How does a protein loop hold on to a surface that is part oily and part polar? On the KTSC domain-containing protein from Sphingomonadaceae, aromatic rings lie beside hydrogen-bonding groups and charges of both signs. A binder has to cover the nonpolar parts while finding partners for any polar groups it buries.

Target sequence: MPSSVIRRFDYDERDQRLDIEFVSGNRYSYHQVPARIATALRAATSKGSFFNRRIRDHFAFTRREAD

Starting nanobody (VHH) sequence: QVQLQESGGGLVQAGGSLRLSCAASGGILEFYVMAWFRQAPGKAREFAAGIELDGDKTDYEDSVKGRFTISRDNAKNTMYLQMNSLKPEDTAVYYCAATDPGGYRWDSSNFPPLYWGKGTQVTVSS

This is the structural model for those sequences.
Amino acid sequence: MPSSVIRRFDYDERDQRLDIEFVSGNRYSYHQVPARIATALRAATSKGSFFNRRIRDHFAFTRREAD
Amino acid sequence: QVQLQESGGGLVQAGGSLRLSCAASGGILEFYVMAWFRQAPGKAREFAAGIELDGDKTDYEDSVKGRFTISRDNAKNTMYLQMNSLKPEDTAVYYCAATDPGGYRWDSSNFPPLYWGKGTQVTVSS
Repeated sequence: MPSSVIRRFDYDERDQRLDIEFVSGNRYSYHQVPARIATALRAATSKGSFFNRRIRDHFAFTRREAD
Repeated sequence: QVQLQESGGGLVQAGGSLRLSCAASGGILEFYVMAWFRQAPGKAREFAAGIELDGDKTDYEDSVKGRFTISRDNAKNTMYLQMNSLKPEDTAVYYCAATDPGGYRWDSSNFPPLYWGKGTQVTVSS
């Protein structure tokens, strides 16, 4: 997996929301994400691989298209 | 904007083979999850095969498993579907699709792919 597929991400600890922007420009908000998952994503050598194993299909989410 | 164009469809007898291609322009397929969907007459468009960003993981609808092979050549910015042992029930319009890795991979009803091709007809005669 290309190391740059995730353009940026932010974690809101109060709301337990992980926001990810992909290189497509689309933004996803993952809900009820424990802080330990966000910390592990930040520390991961391959963030795309971590996303696929630990975040994708594990949390409810909302999607906002680019524009 | 990524633009997708399918080719390779046509009429083939049962038991035959076809290879579909999906060429992309205006974007780099390497950054997208790719899939083939198909729409049989009178049916909803349905997932057939999918492939991850670098081609290391594929997924198939049960009815095509073992007969269809999805692949991608990121250097050529192209995705392929090799269809072997074709049956009349495979008759459909086949669409290539691309999406980012963020949502549900194969749930086009709730989270449609970002880009669709125009489709190519495959007709399998008995």

Numbering runs sequentially along each chain, without an antibody numbering scheme. Every structure and every verdict on binding here is computed rather than measured.

At the start, the binder's third binding loop, CDR3, lies against the target's strand residues Phe22, Asn26, Tyr28, Tyr30, Phe61 and Arg63. CDR1 and CDR2 reach the target's N-terminal stretch and its loop residues Val23, Ser24 and Arg56. Each mutant is built on the running best and compared with it, beginning with the starting nanobody.

## Mutant 1: P101D

Q: How does P101D fare against the target compared with the running best?

A: It is predicted to fare far worse. The binder's Pro101, in CDR3, rests against the target's Val5 and Phe22, and its backbone hydrogen-bonds to target Arg56. With aspartate there, no reliable bound arrangement emerges. The swap probably costs both nonpolar contact and the stiffness that proline gives a loop.

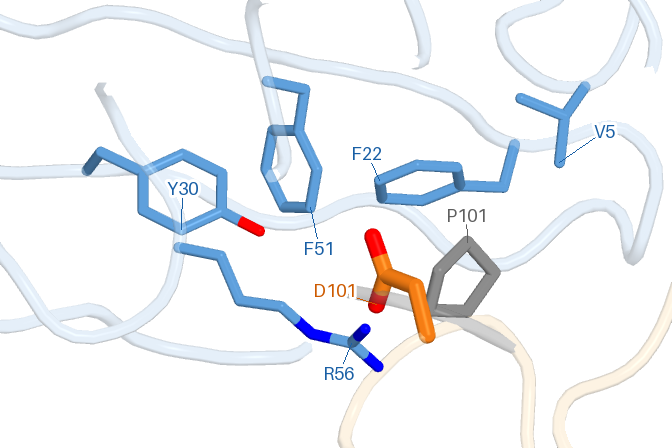
P101D is laid onto the earlier pose near target Val5, Phe22 and Arg56, with the old side chain gray, the new one orange and target residues blue. Here and below, any dashes link polar atoms that lie close in one sampled model; the discussion ignores those that don't recur across predictions.

## Mutant 2: P101D+Y104K

Q: What happens to binding when the binder carries P101D+Y104K?

A: Predicted binding deteriorates sharply. The binder's Tyr104, also in CDR3, only grazes target Asp57. A lysine could in principle pair with that acid, but the complex cannot be modelled with confidence. P101D already does this much damage alone, so the lysine's own effect is unknown.

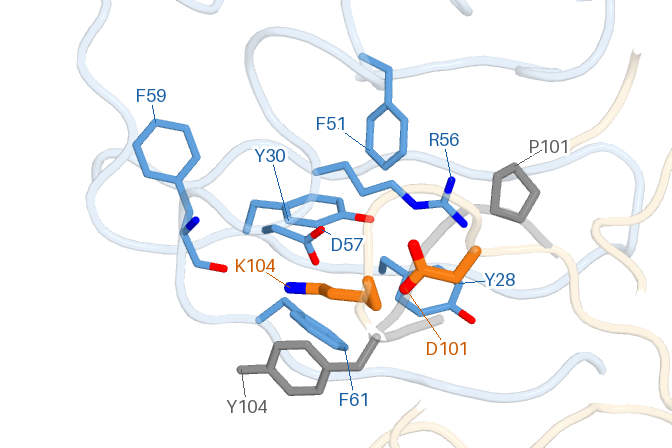
P101D+Y104K is laid onto the earlier pose near target Phe51, Arg56, Asp57 and Phe61.

## Mutant 3: E52D

Q: Consider E52D. Does it raise, lower or preserve binding?

A: It raises predicted binding. In CDR2, the binder's Glu52 forms a salt bridge with target Arg56, whereas the shorter aspartate touches and hydrogen-bonds to the target's Asn52. Binder Pro101 gains contact with target Phe51 and binder Tyr104 with target Asp57, while binder Glu30 leaves target Pro2. The shorter acid may let CDR3 settle more closely. E52D is carried forward.

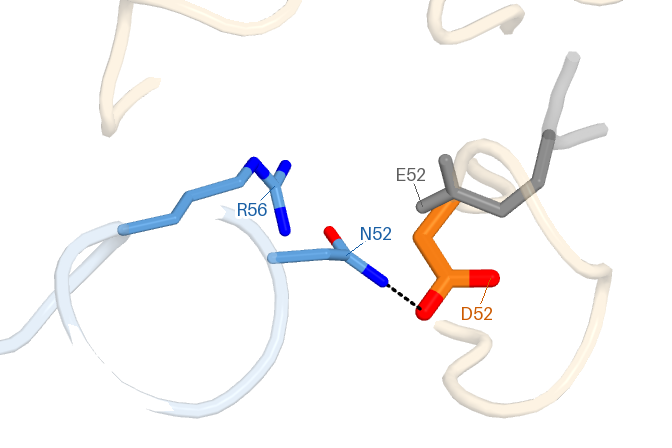
E52D is shown with the target's Asn52 and Arg56.

## Mutant 4: T99R

Q: Would you expect T99R to destabilise the complex?

A: Yes, the complex is likely destabilised. The binder's Thr99, in CDR3, has no lasting contact with the target. Arginine brings a positive charge close to target Arg56, and binder Arg105 ends up near it too. Repulsion plausibly outweighs a new contact between binder Phe111 and target Tyr28.

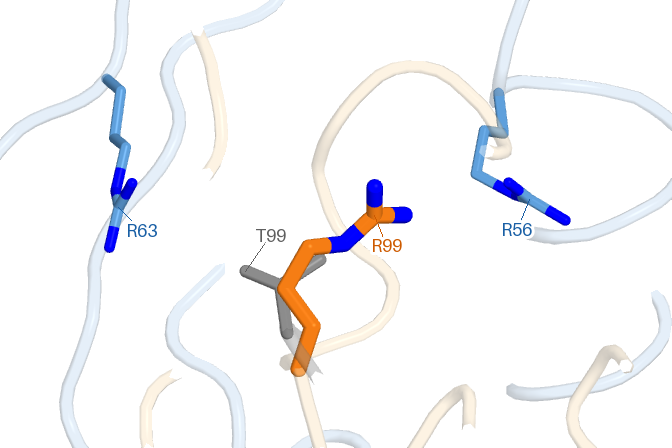
T99R is shown with target Arg56 and Arg63.

## Mutant 5: P101E+Y104G

Q: Would P101E+Y104G make the binder better?

A: Probably not; the prediction is far worse. In the running best, binder Pro101 sits against target Val5, Phe22 and Phe51, and binder Tyr104 against target Asp57 and Phe61. The mutant has no dependable placement on the target. A charge facing nonpolar residues, a missing aromatic ring and a looser loop could all contribute, and their effects cannot be separated.

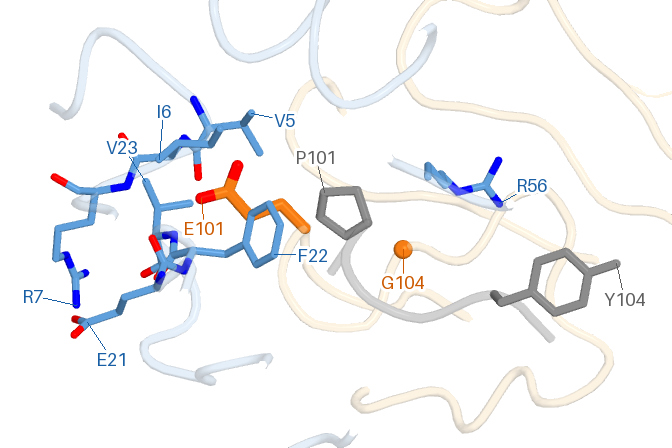
P101E+Y104G is laid onto the earlier pose near target Val5, Phe22, Val23 and Arg56.

## Mutant 6: G102A

Q: Would G102A strengthen the binder's grip?

A: Yes, the predicted grip is much stronger. The binder's Gly102, in CDR3, offers only a backbone hydrogen bond to target Tyr30. Alanine keeps it and nestles against target Phe22, Tyr28 and Phe61. Its methyl group probably fills a small aromatic hollow, and may also steady the loop.

Elsewhere, binder Asp52 trades its contact with target Asn52 for a salt bridge to target Arg56. Binder Tyr32 and Leu53 meet target Ser24 and Met1 respectively, while binder Pro101 leaves target Phe51. G102A joins E52D in the running best.

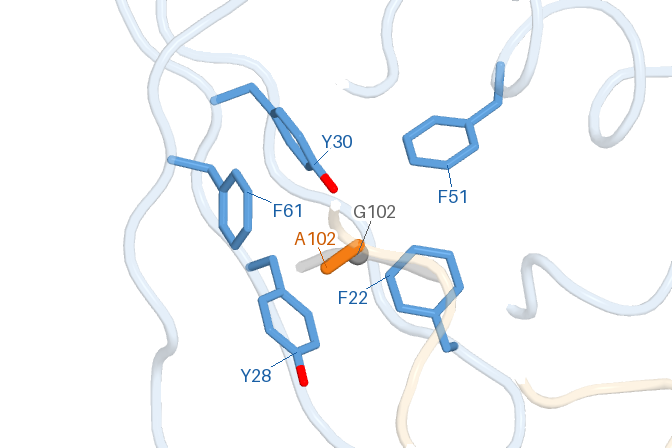
G102A is shown among target Phe22, Tyr28, Tyr30, Phe51 and Phe61.

## Mutant 7: P101M

Q: How does P101M compare with the running best?

A: It fares far worse in the prediction. Methionine keeps the proline's contact with target Phe22 and its backbone bond to target Arg56, and adds the target's Met1, Val5, Phe51 and Asn52. These extra contacts do not explain the loss. Proline's compact shape and constrained backbone may matter more than the amount of surface touched.

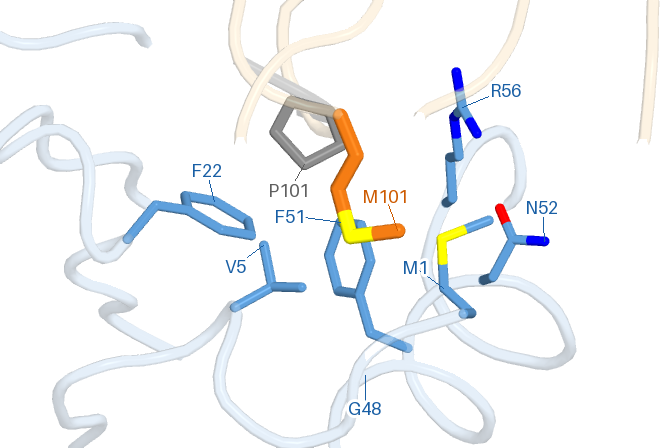
P101M is shown with target Met1, Val5, Phe22, Phe51, Asn52 and Arg56.

## Mutant 8: D100H+P112Q

Q: What does D100H+P112Q do to binding?

A: Binding is predicted to deteriorate severely. Within CDR3, binder Asp100 lies against target Phe22 and Tyr28 and hydrogen-bonds to target Ser24, Asn26 and Tyr28. Binder Pro112 merely brushes target Arg63. The mutant yields no trustworthy model of the complex. A bulkier histidine would struggle to reproduce the carboxylate's bonds, but either swap could be responsible.

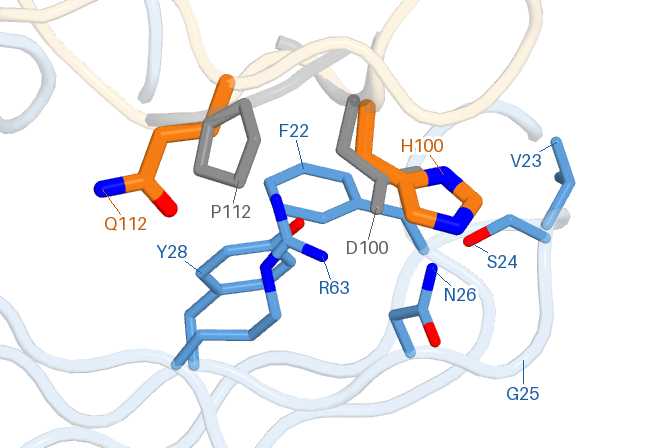
D100H+P112Q is laid onto the earlier pose near target Phe22, Ser24, Asn26, Tyr28 and Arg63.

## Mutant 9: P112R

Q: Does P112R raise, lower or preserve binding?

A: It greatly lowers predicted binding. Arginine, like the proline, hardly reaches target Arg63, and the changes appear elsewhere in CDR3. Binder Ala102 loses its backbone bond to target Tyr30 and its contact with target Phe61, and binder Gly103 loses a backbone bond to target Arg56. Binder Pro101 regains target Phe51, but binder Asp107 approaches the like-charged target Asp57. This suggests that Pro112 helps shape the loop.

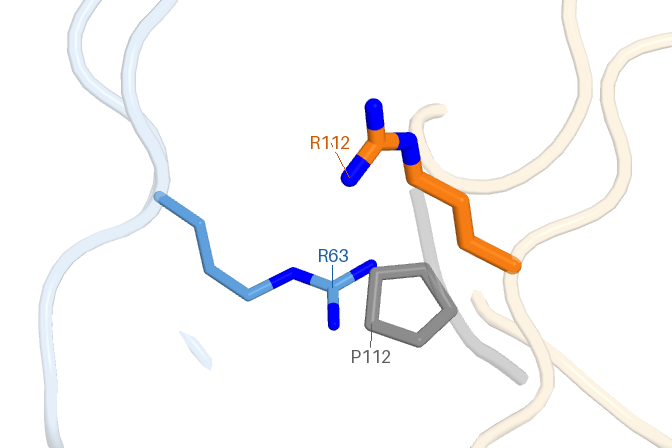
P112R is shown beside target Arg63.

## Mutant 10: V33Q+L114T

Q: Is V33Q+L114T likely to destabilise the complex?

A: No, the complex is likely stabilised. The binder's Val33, in CDR1, only skims target Arg56, while glutamine hydrogen-bonds to it. In CDR3, binder Leu114 has only slight contact with target Ser24, Asn26 and Arg63, while threonine hydrogen-bonds to Asn26.

Polar side chains seem to suit these polar neighbours, although binder Gly103 loses its backbone bond to target Arg56 and binder Tyr104 no longer rests against target Asp57. Neither swap is tested alone, so the credit belongs to the pair. Both are carried forward.

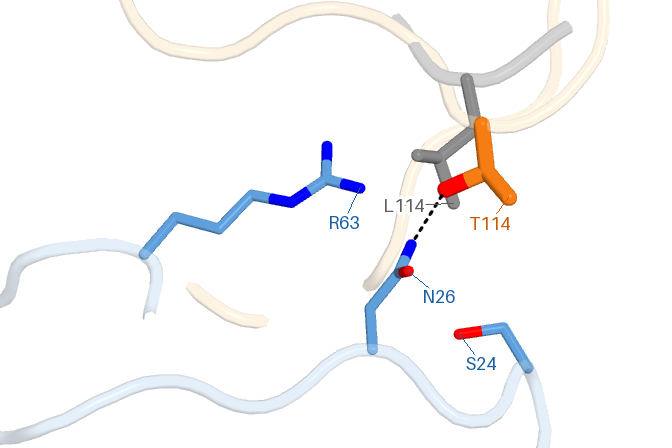
L114T is shown with target Ser24, Asn26 and Arg63.

## Mutant 11: Y32F

Q: Would Y32F make the binder better?

A: Probably not; predicted binding looks unchanged. The binder's Tyr32, in CDR1, leans on target Ser24. Phenylalanine does the same and also touches target Val23, so the hydroxyl appears dispensable. The running best keeps tyrosine.

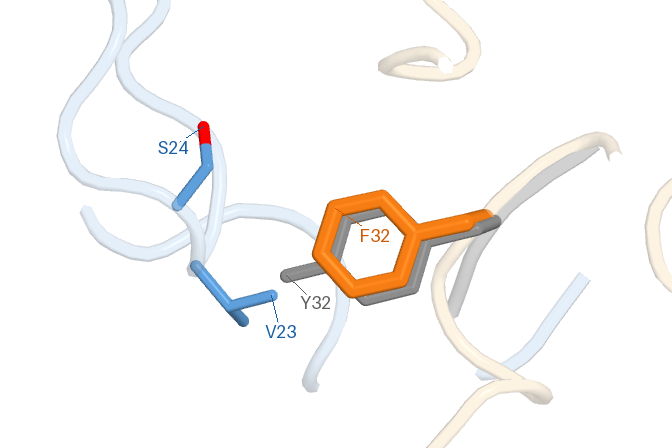
Y32F is shown with target Val23 and Ser24.

## Mutant 12: F111Y

Q: Would F111Y tighten the binder's hold on the target?

A: No, predicted binding stays roughly where it was. The binder's Phe111, in CDR3, lies against target Tyr28 and Phe61, and so does tyrosine. The ring seems to do the work, with the added hydroxyl tolerated. Phenylalanine stays.

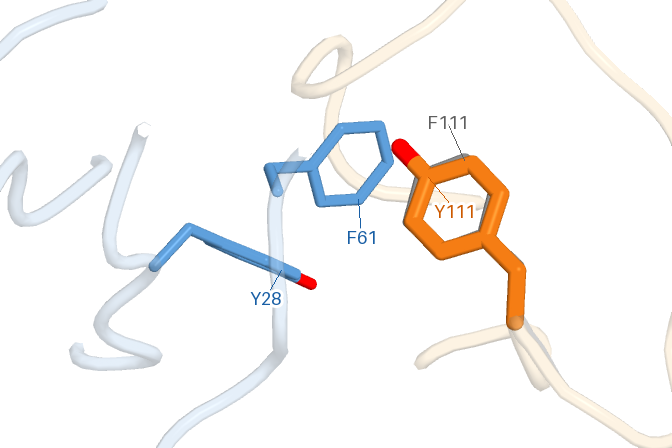
F111Y is shown with target Tyr28 and Phe61.

## Mutant 13: L53Y

Q: How does L53Y fare beside the running best?

A: It is predicted to fare worse. The binder's Leu53, in CDR2, makes only glancing contact with target Arg56. Tyrosine presses against the target's Asn52 and Arg56, but binder Tyr32 comes away from target Ser24. The larger ring may nudge the neighbouring loop out of place.

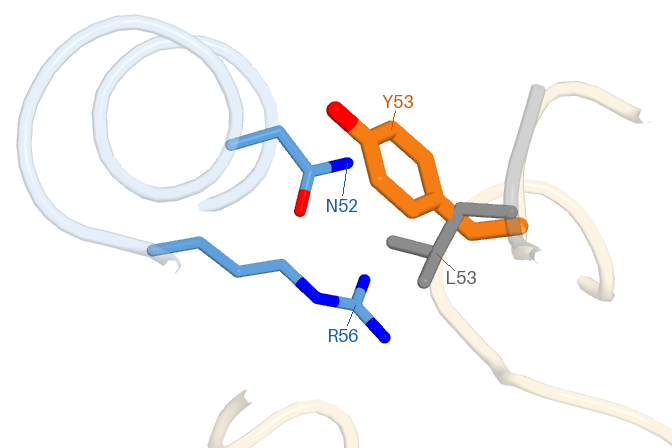
L53Y is shown with the target's Asn52 and Arg56, the old binder laid onto the new pose.

## Mutant 14: P112V

Q: What happens to binding with P112V?

A: Computed binding deteriorates steeply. Valine gives up the proline's faint contact with target Arg63, and the binder shifts on the target. Binder Phe31 moves from target Val23 to the target's Gly48, Asn52 and Arg56. Binder Tyr32 leaves target Ser24, and binder Gln33 loses its hydrogen bond to Arg56. Since a small, uncharged replacement does harm just as arginine does, proline's control of the backbone is the likelier common explanation.

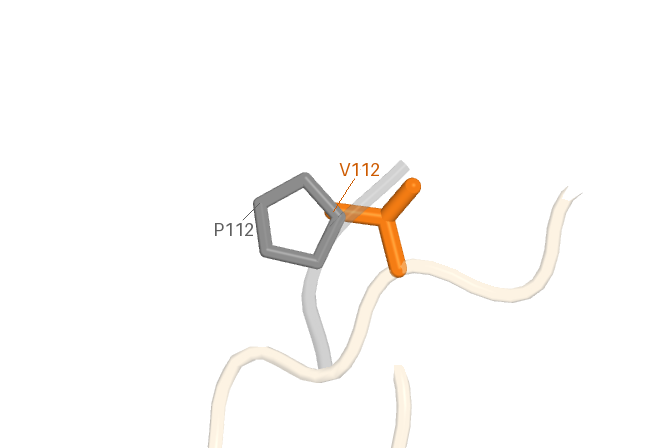
P112V is shown with the old binder laid onto the new pose and no target residue close enough to draw.

## Mutant 15: F111G

Q: Consider F111G. Is binding raised, lowered or preserved?

A: Predicted binding is lowered. Glycine has no ring to set against target Tyr28 and Phe61, and makes no stable contact of its own. Binder Pro101 also loses target Val5, and binder Arg105 loses target Phe61. A new backbone bond from binder Pro112 to target Arg63 apparently cannot compensate. Together with F111Y, this points to a preference for an aromatic ring here.

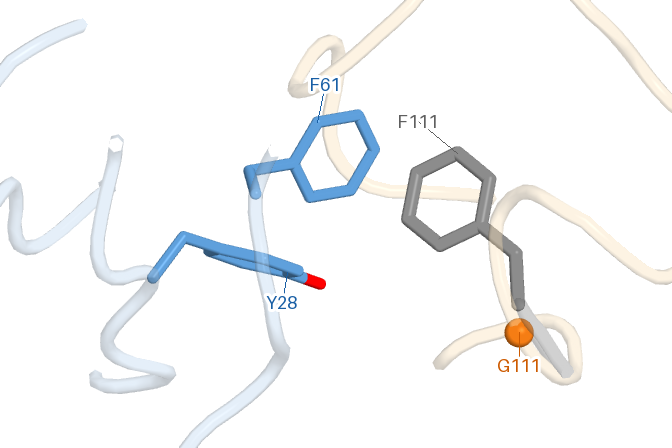
F111G is shown with target Tyr28 and Phe61.

## Mutant 16: P101W+Y104D

Q: Would you expect P101W+Y104D to destabilise the complex?

A: Yes, the complex is likely much less stable. In the running best, binder Pro101 holds its place at target Val5, Phe22 and Arg56, and binder Tyr104 makes a backbone hydrogen bond to target Asp57. No convincing docked arrangement is found for the mutant. Tryptophan removes the proline's constraint and adds bulk, while aspartate could repel Asp57, but their shares are unknown.

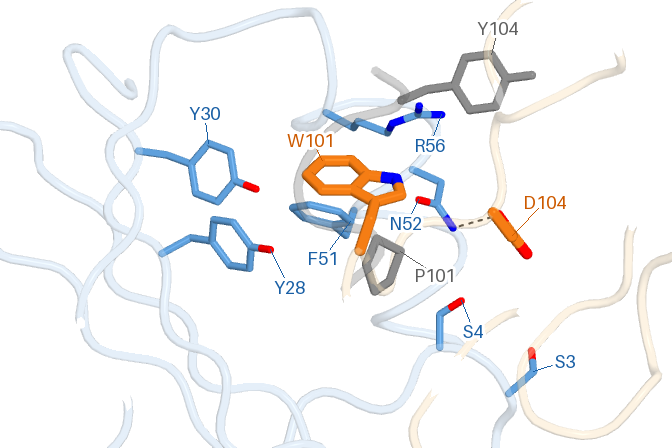
P101W+Y104D is shown near the target's Tyr28, Tyr30, Phe51, Asn52 and Arg56.

## Mutant 17: P101S

Q: Would P101S improve the binder?

A: Probably not; it looks far worse in the prediction. Serine replaces the ring that meets target Val5 and Phe22, and the binder's position becomes uncertain. Serine is small and neutral, so bulk and charge cannot account for every loss at this position. The missing proline ring is what they all share.

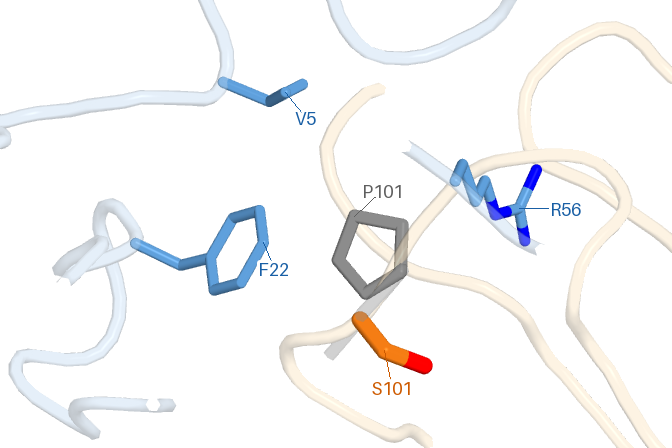
P101S is laid onto the earlier pose near target Val5, Phe22 and Arg56.

## Mutant 18: P101M

Q: Would P101M strengthen the grip now that the binder carries V33Q+L114T?

A: No, the predicted grip is far weaker. Proline meets target Val5, Phe22 and Arg56 as before, but this time the methionine version cannot be placed reliably at all. In both backgrounds, a flexible nonpolar chain seems a poor substitute for the rigid ring.

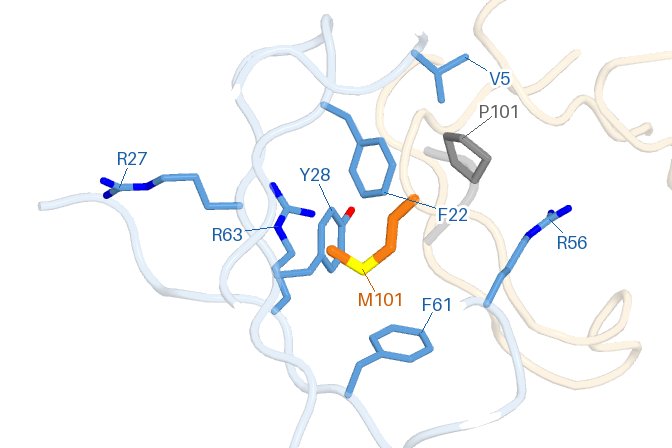
P101M is laid onto the earlier pose near target Val5, Phe22, Tyr28 and Arg56.

## Mutant 19: R105Y

Q: How does R105Y fare against the target compared with the running best?

A: It is predicted to fare far worse. The binder's Arg105, in CDR3, lies against target Phe61, whereas tyrosine finds no consistent partner. Binder Asp52 loses its salt bridge to target Arg56, binder Asp100 leaves target Phe22, and binder Tyr32 leaves target Ser24. New contacts form from binder Leu53, Pro101 and Ala102 to target Gly48, Phe51 and Arg56 respectively. Arginine can lie favorably along an aromatic ring, and here it may help position the whole loop.

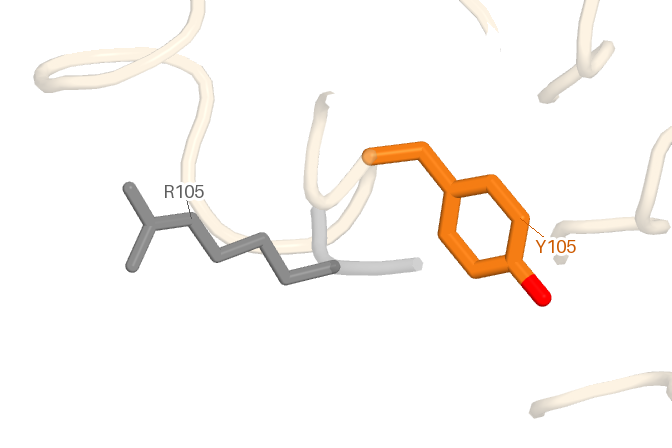
R105Y is shown with the old binder laid onto the new pose and no target residue close enough to draw.

## The overall best

The best design carries V33Q+E52D+G102A+L114T. It is predicted to bind far better than the starting nanobody, and its interface is modelled with confidence.

Final sequence: QVQLQESGGGLVQAGGSLRLSCAASGGILEFYQMAWFRQAPGKAREFAAGIDLDGDKTDYEDSVKGRFTISRDNAKNTMYLQMNSLKPEDTAVYYCAATDPAGYRWDSSNFPPTYWGKGTQVTVSS

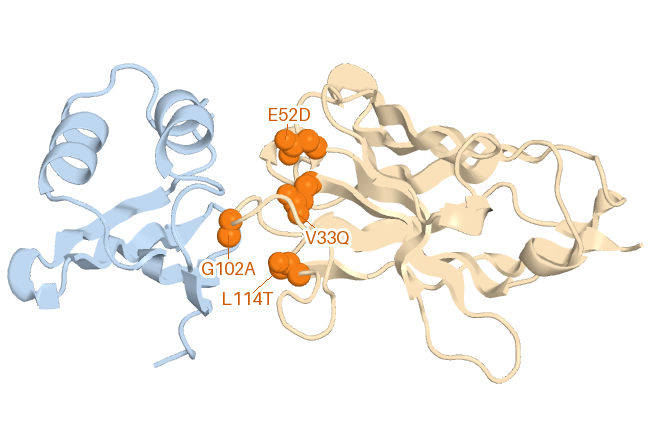
The whole final complex is shown with the target pale blue, the binder pale orange and side chains that differ from the start as orange spheres.

## What this target wants

The predictions favor a well-shaped CDR3 fitted to the target's aromatic patch. That means proline at binder position 101 against target Val5 and Phe22, and alanine rather than glycine at 102 among target Phe22, Tyr28 and Phe61. They also favor Arg105 against target Phe61, phenylalanine or tyrosine at 111, and proline at 112, despite its scant direct contact.

Around that core, they favor polar partners for polar target residues. Binder Asp100 bonds to target Ser24, Asn26 and Tyr28, though it is never swapped alone. Aspartate is preferred to glutamate at binder position 52, and pairs with target Arg56 in the final model. Binder Gln33 and Thr114, supported only as a pair, bond to target Arg56 and Asn26 respectively. In CDR1, Phe31 covers target Ser4, Val5 and Val23, and either tyrosine or phenylalanine serves at 32.

The predictions disfavor replacing binder Pro101 or Pro112, bringing extra positive charge toward target Arg56, stripping the ring from binder position 111, and putting tyrosine at binder position 53 or 105.